The surface we are looking at belongs to a GTP-binding protein, possibly just one domain of it. Two of its helices present a patch of phenylalanine and leucine, with glutamates along one edge and arginine-bearing loops nearby. A 78-residue minibinder covers this patch with its second and third helices.

Here is the target: MKVIIAGSRDLKFSQLSKMFNLVNKDHNILKNTTEIVSGNARGADRFGELLAEENEIKLTIFKPDWDQYGKSAGYIRNAEMGKYADMGVILWDGISKGSLHMYNYLVRNEIPVILVTIKEDSTKTNIDVDSTYL

And here is the starting binder: QPSEALRRAARGYFERIRNDGMTWNEALFELSLTLEAEVRAASGDDSPEARDAAQVYITEQLFMAARIIKRLQREAAQ

In silico complex, binder last:
């Protein structure tokens, strides 16, 4: 499968690793992935690129065309990724609008998606996993 | 341009992956915690700009480590 790995720009790689490991354990993501699809943003997108690098999985990058589309470039890139991929894994801080847009595009177009949401406070970390069309 | 410290860490993870059943995901998690702690210890600046710079730095370190580990794995397979 061609799998989008996307999500929030502000999550640490230790958080992203923990969130992804939980999903990979339950859904065998890496085992079933032939190609990782990345938006090349910081945080979750680069985490997906790192997964591709280490696991020798084919990587396809969709960069925003800021020169052509301006402030809409990120959303247009997300739509292109959704048309290309077979499913998505969205690693979300519960806040990021770009991550929410990617998730909503996949849901709206009936593309399988796993939304992983991390909520951290001073005493507790909670990770919620929500899969749709799987 | 990996530092000597990063090259040593990457070699250590390579050996643990090869010999001790460590997975790459476990190595990534452990190395990211180490790098995050090092950046926190080196900087008292908690501004958004400092956080962005730290994330860029850690990303670059993790990619370099991954490439070193893959190179060592390839060499060991020959």
């Amino acid at each position: 499968m061609k799998v989008i790995i996307a999500g929030s720009r502000d999550l640490k790689f230790s958080q992203l690793s923990k969130m992804f490991n939980l999903v990979n354990k339950d859904h065998n993501i890496l085992k079933n992935t032939t190609e990782i699809v990345s938006g090349n943003a910081r945080g979750a997108d680069r985490f997906g690129e790192l997964l591709a690098e280490e696991n020798e999985i084919k990587l396809t990058i969709f960069k925003p065309d800021w020169d052509q589309y301006g402030k809409s470039a990120g959303y247009i890139r997300n739509a292109e990724m959704g048309k290309y991929a077979d499913m998505g894994v969205i690693l979300w801080d519960g806040i990021s609008k770009g991550s929410l847009h990617m998730y909503n595009y996949l849901v709206r177009n009936e593309i399988p998606v796993i939304l992983v949401t991390i909520k951290e406070d001073s005493t507790k970390t909670n990770i919620d996993v929500d899969s749709t069309y799987l | 341009q990996p530092s000597e410290a990063l090259r040593r860490a990457a070699r250590g993870y390579f050996e643990r992956i090869r010999n001790d059943g460590m997975t790459w995901n476990e190595a990534l998690f452990e190395l990211s915690l180490t790098l995050e702690a090092e950046v926190r210890a080196a900087s008292g600046d908690d501004s958004p700009e400092a956080r962005d710079a730290a994330q860029v730095y850690i990303t670059e370190q993790l990619f370099m480590a991954a490439r070193i580990i893959k190179r060592l794995q390839r060499e060991a397979a020959q």

Every structure and outcome you will meet is computed, and none has been confirmed by experiment. Each variant edits the incumbent, meaning the best binder so far, so edited positions always belong to the binder.

## Variant 1: R40S

With R40S, predicted binding is about the same. The arginine, on helix 2, lies near the target's K12, positive beside positive, while serine makes no lasting contact. Any repulsion there apparently costs little, and we keep the starting design.

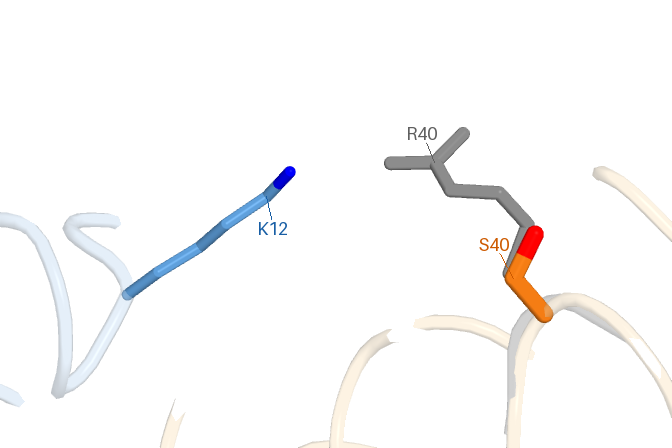
R40S beside target K12, with the old side chain in gray, the new one in orange and target residues in blue. These views use one predicted model apiece and draw its polar contacts as dashes; a bond that most other predictions lack is treated as absent in the text.

## Variant 2: Q73Y

Q73Y is computed to be neutral. Neither glutamine nor tyrosine engages the target steadily from this position late in helix 3, so the ring seems to have nothing to work with. The incumbent stands.

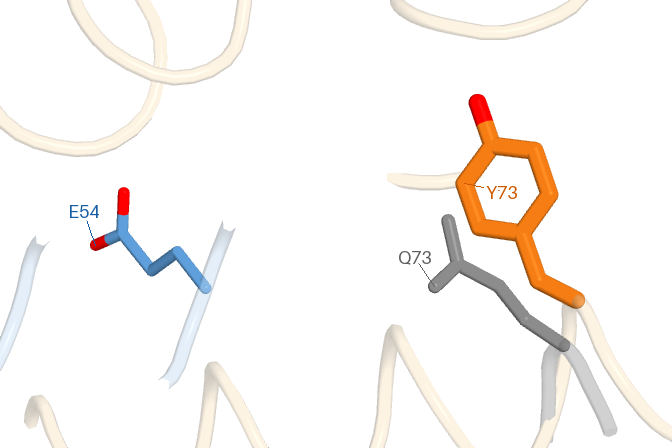
Q73Y, shown with target E54.

## Variant 3: K70Q

K70Q is predicted to bind far worse. This helix 3 lysine rests against the target's E53, E54 and E56, forming a salt bridge with E53 and a hydrogen bond to its backbone. With glutamine, the binder cannot be placed reliably. An acidic edge plausibly needs the positive charge, and lysine stays.

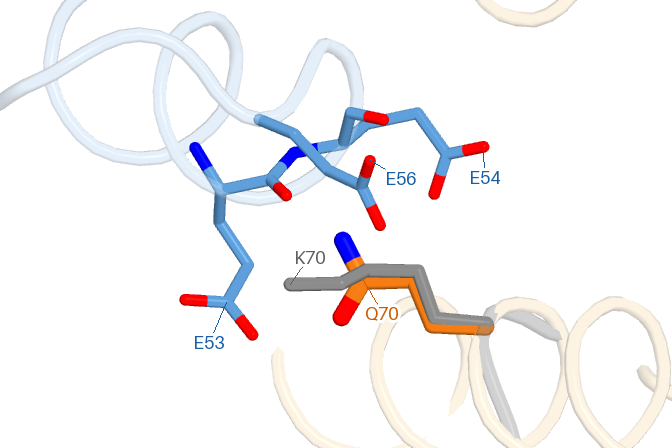
K70Q laid onto the incumbent's pose, with target E53, E54 and E56.

## Variant 4: Q55N+F63L+A66L

Together, Q55N+F63L+A66L are computed to be strongly unfavorable. Along helix 3, Q55 hydrogen-bonds to the target backbone at R9 and L11, F63 covers target E49, L50 and E53, and A66 only grazes the surface. The variant has no dependable pose, so we drop it without knowing which edit is responsible.

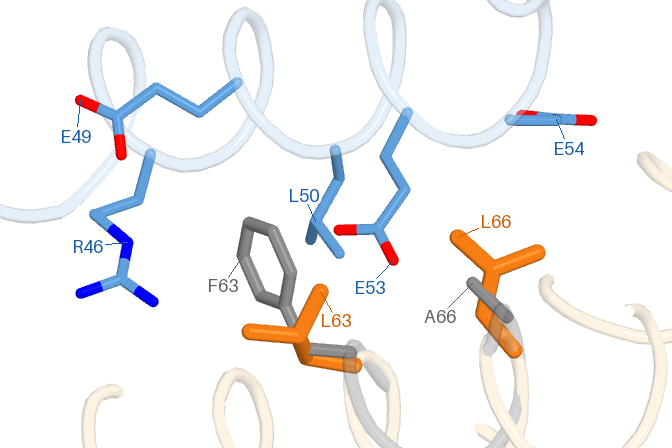
F63L and A66L, with target R46, E49, L50, E53 and E54.

## Variant 5: F29R+S32Y+T59V

F29R+S32Y+T59V is expected to be a much weaker binder. In the incumbent, F29 lies across the target's S14, S17 and K18, while the binder's S32 and T59 both meet target F13. Arginine might repel K18, or tyrosine might crowd F13, but without a trustworthy pose these remain guesses. None of the edits is kept.

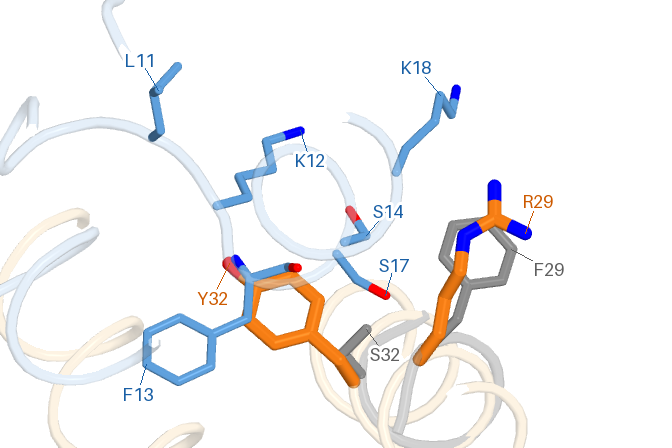
F29R and S32Y superimposed on the incumbent's pose, near target F13, S14, S17 and K18.

## Variant 6: D45S

D45S leaves predicted binding essentially unchanged. This loop position makes no sustained contact as either residue. The binder's Q55 does come to rest on target R42, but that is not enough to replace the incumbent.

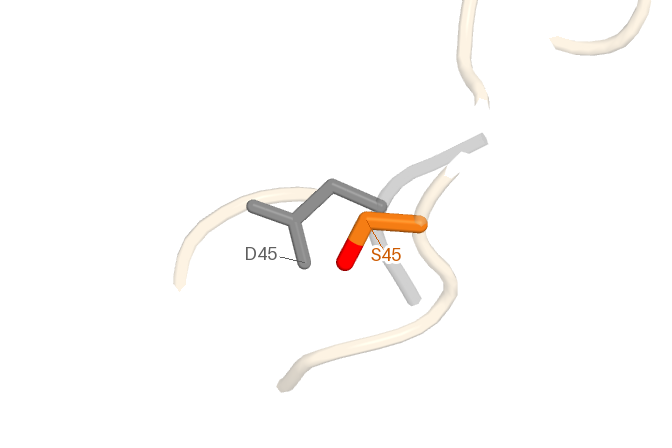
D45S, with no target residue near enough to draw.

## Variant 7: W24V

W24V is predicted to bind far better, and becomes the incumbent. Tryptophan, on helix 2, leans on the target's L50 and E54, whereas valine merely brushes E54. Notice what happens elsewhere: the binder's L28 trades target F47 for E54, its D52 meets target R42, and its Q55 hydrogen-bonds to that same arginine. Although some other contacts are lost, a reasonable inference is that the bulky ring kept the helices from seating well.

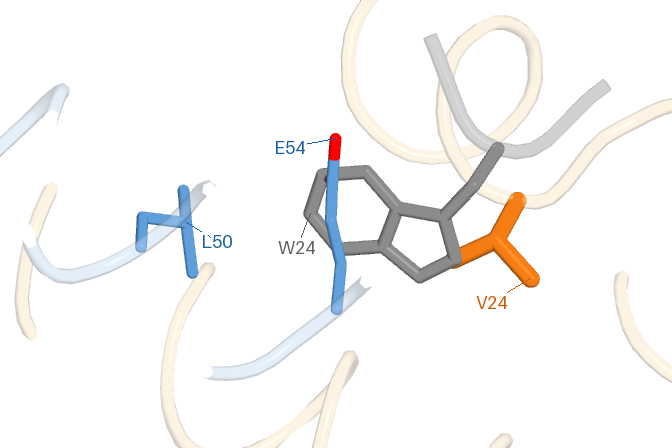
W24V next to target L50 and E54.

## Variant 8: L28D+D52Q+F63I

For L28D+D52Q+F63I, the computed effect is highly unfavorable, with no settled pose. The edits put a carboxylate where leucine met the target's L50 and E54, remove the charge paired with target R42, and take away the ring lying over target L50 and its neighbors. Any of these could hurt, and we carry none forward.

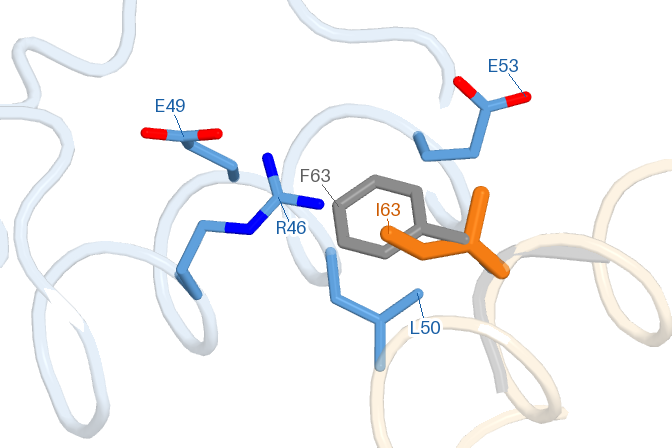
F63I laid onto the incumbent's pose, with target R46, E49, L50 and E53.

## Variant 9: L28F+V56T+L62A

We can expect a far weaker binder from L28F+V56T+L62A. The binder's L28 and L62 both touch target L50, and L62 also reaches target F13; binder V56 hardly contacts anything. Enlarging one leucine while shrinking the other may spoil the hydrophobic fit, though the new placement is too uncertain to tell. The incumbent holds.

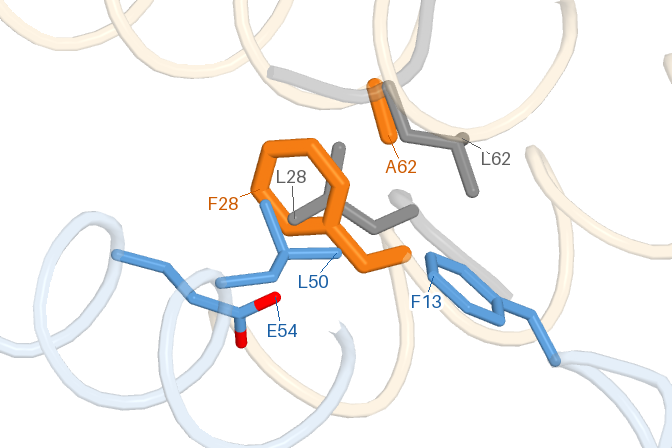
L28F and L62A among target F13, L50 and E54.

## Variant 10: K70Y

K70Y is computed to be very unfavorable. In this incumbent, the lysine hydrogen-bonds to the backbone of target E54 and lies against E54 and E56. Tyrosine, like glutamine earlier, yields no reliable complex. Both are neutral, which supports a preference here for a long, positive side chain, so we retain lysine.

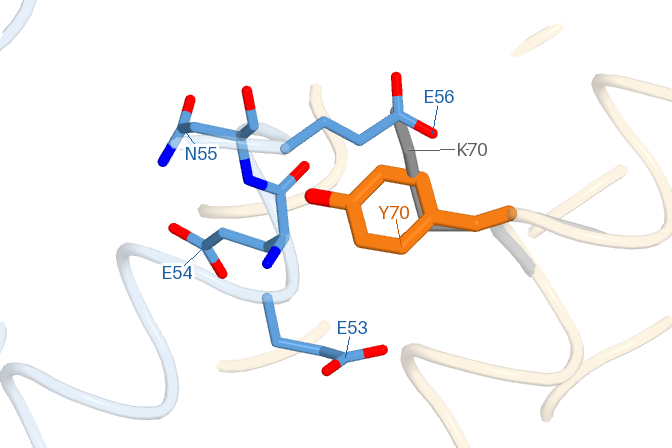
K70Y overlaid on the incumbent's pose, with target E53, E54, N55 and E56.

## Variant 11: L62K

Predicted binding is far worse with L62K, and we discard it. Leucine reaches from helix 3 to the target's F13 and L50; with lysine, no convincing pose emerges. The likely problem is the cost of stripping water from a charge and placing it between nonpolar groups.

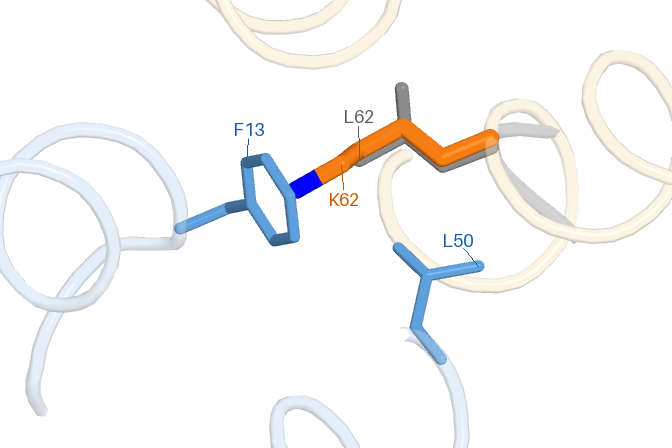
L62K placed on the incumbent's pose, beside target F13 and L50.

## Variant 12: R7Q+E36D+Q55S

R7Q+E36D+Q55S is expected to be a much weaker binder, and is set aside. R7, on helix 1, has no steady target partner. E36 hydrogen-bonds to target S14, and Q55 to target R42 and the backbone of R9 and L11. Shorter side chains may fail to span those gaps, but the pose is uncertain and the edits cannot be separated.

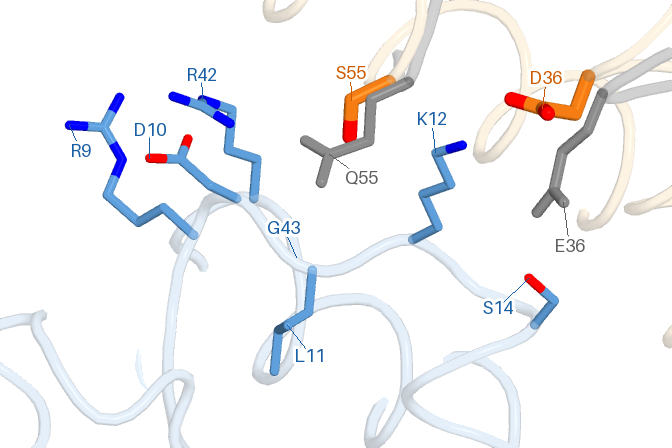
Q55S and E36D, with target residues including R9, L11, K12, S14 and R42.

## Variant 13: A66L

On its own, A66L is computed to be strongly favorable, and it joins W24V in the incumbent. Alanine scarcely reaches the target's L50 and E53; leucine sits against both, and E54 too, presumably filling empty space. Elsewhere, the binder's V24 and N25 engage target E54, and its E60 forms a salt bridge with target R46, although its L62 loses target L50. Remember that this edit was part of variant 4: a group's outcome need not hold for each member, especially on a different incumbent.

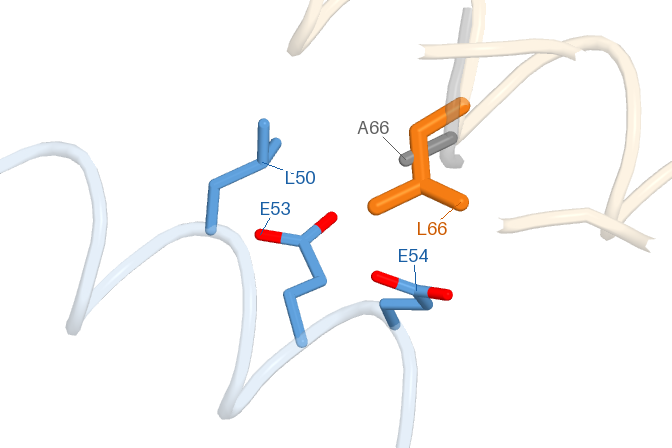
A66L with target L50, E53 and E54.

## Variant 14: F29V

F29V is predicted to bind about equally well. The side chain leaves the target's S14, S17 and K18 for F13. Among other shifts, binder N25 gains a hydrogen bond to target S17, while binder E36 stops bonding to target S14. Gains and losses may cancel, and the incumbent is unchanged.

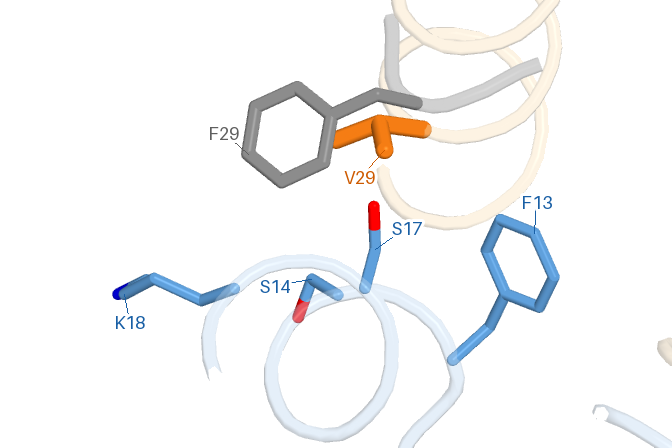
F29V near target F13, S14, S17 and K18.

## Variant 15: F63K

A far weaker binder is expected from F63K. Phenylalanine spreads across the target's R46, E49, L50 and E53, but lysine keeps only L50, and the salt bridge from binder E60 to target R46 disappears. The nearby glutamates might seem to invite a positive charge, yet lysine pairs with neither. This spot appears to need a broad nonpolar face, so phenylalanine remains.

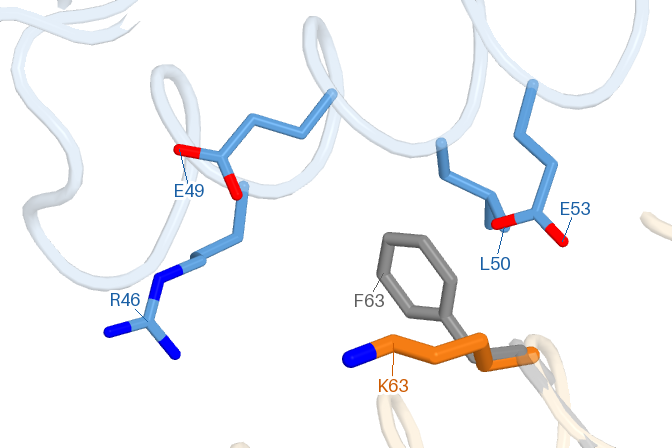
F63K facing target R46, E49, L50 and E53.

## Variant 16: N25M+F29V+D52E

N25M+F29V+D52E is predicted to bind better, and all three edits enter the incumbent. Position 25 gives up hydrogen bonds to the target's N21 and E54, and its flexible methionine settles against target F13 and F47. Valine meets target F13 and S14. Glutamate preserves the salt bridge to target R42 without aspartate's close approach to the negative target D10. Since F29V alone was neutral, the other edits probably contribute, but we cannot divide the credit.

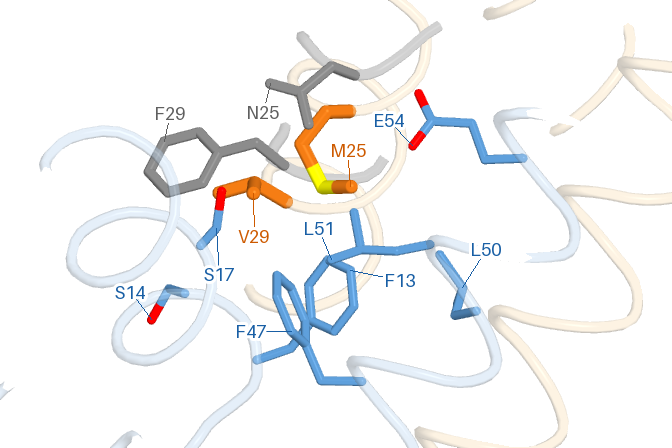
N25M and F29V, with target residues including F13, S14, F47 and L50.

## Variant 17: L28V+E36N+L62K

L28V+E36N+L62K is computed to be sharply unfavorable and goes no further. Both leucines contact target F13, with L28 also on target L50, while binder E36 now only skims target K12. No clear pose results. L62K was damaging alone and could account for this, though the other edits are not cleared.

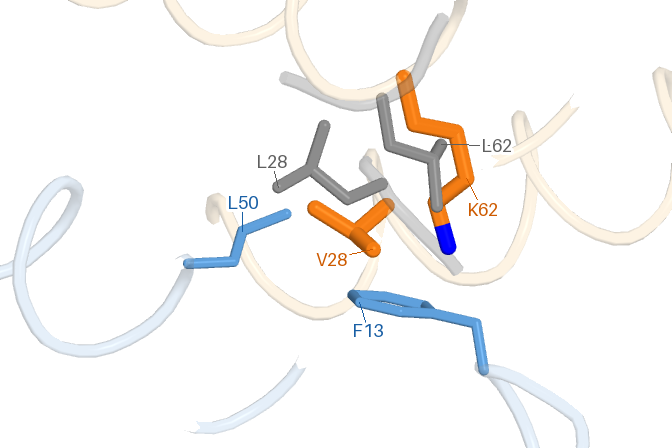
L28V and L62K laid onto the incumbent's pose, with target F13 and L50.

## Variant 18: Q55E+F63N+R67H

Q55E+F63N+R67H is predicted to bind much worse, so the incumbent stays. Glutamate forms a salt bridge with target R42, but it loses the backbone hydrogen bonds to target R9 and L11 and sits near the like-charged D10. Asparagine keeps only a faint touch on target L50, and histidine exchanges a salt bridge with target E53 for a hydrogen bond. Each change could share the blame.

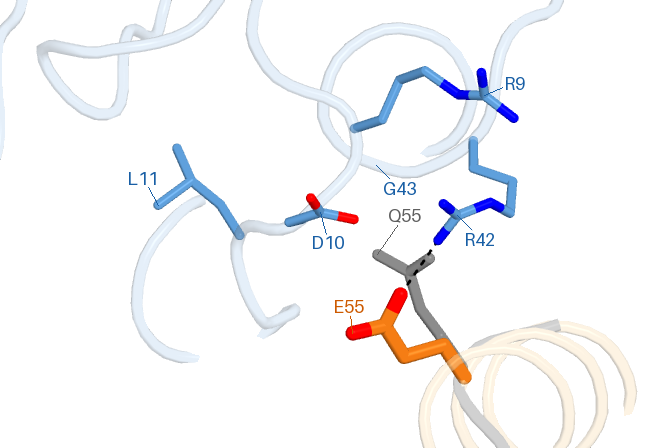
Q55E with target R9, D10, L11, R42 and G43.

## The design and its target

The best design overall is variant 16, which carries W24V+N25M+F29V+D52E+A66L and is predicted to bind far better than the start.

Its sequence is: QPSEALRRAARGYFERIRNDGMTVMEALVELSLTLEAEVRAASGDDSPEAREAAQVYITEQLFMALRIIKRLQREAAQ

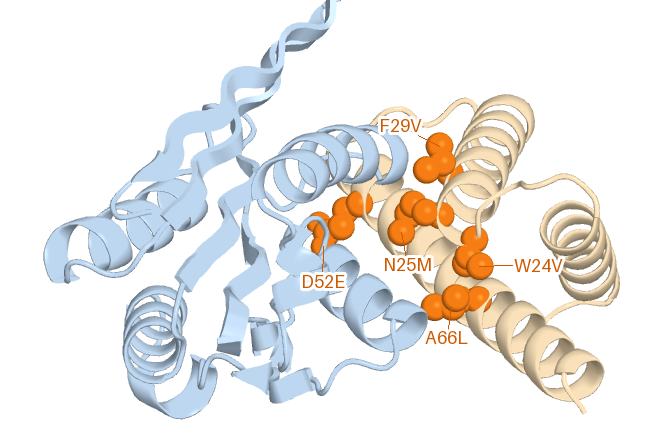
The whole final complex, with the target in pale blue, the binder in pale orange and side chains that differ from the start as orange spheres.

So what does this target want? At the center, the predictions favor well-fitted nonpolar side chains. The binder's M25, L28, V29 and L62 gather around target F13, while its L28, F63 and L66 cover target L50. Size matters in both directions: valine is preferred to tryptophan at 24, and leucine to alanine at 66.

Around that center, the favored design matches charges, with binder E52 against target R42, binder E60 against target R46, and binder R67 and K70 along the target's E53, E54 and E56. Of these, only K70 is tested by single edits. Binder Q55 supplies an amide that bonds to the target's loop backbone, and it looks worth keeping, although it is only ever replaced alongside other edits.

The predictions argue against lysine at 62 or 63, against giving up the ring at 63, and against neutralizing 70, and they show little to gain from the edits at 40, 45 and 73. They favor a snug hydrophobic cover over the target's F13 and L50, bordered by side chains that complement its charges and backbone.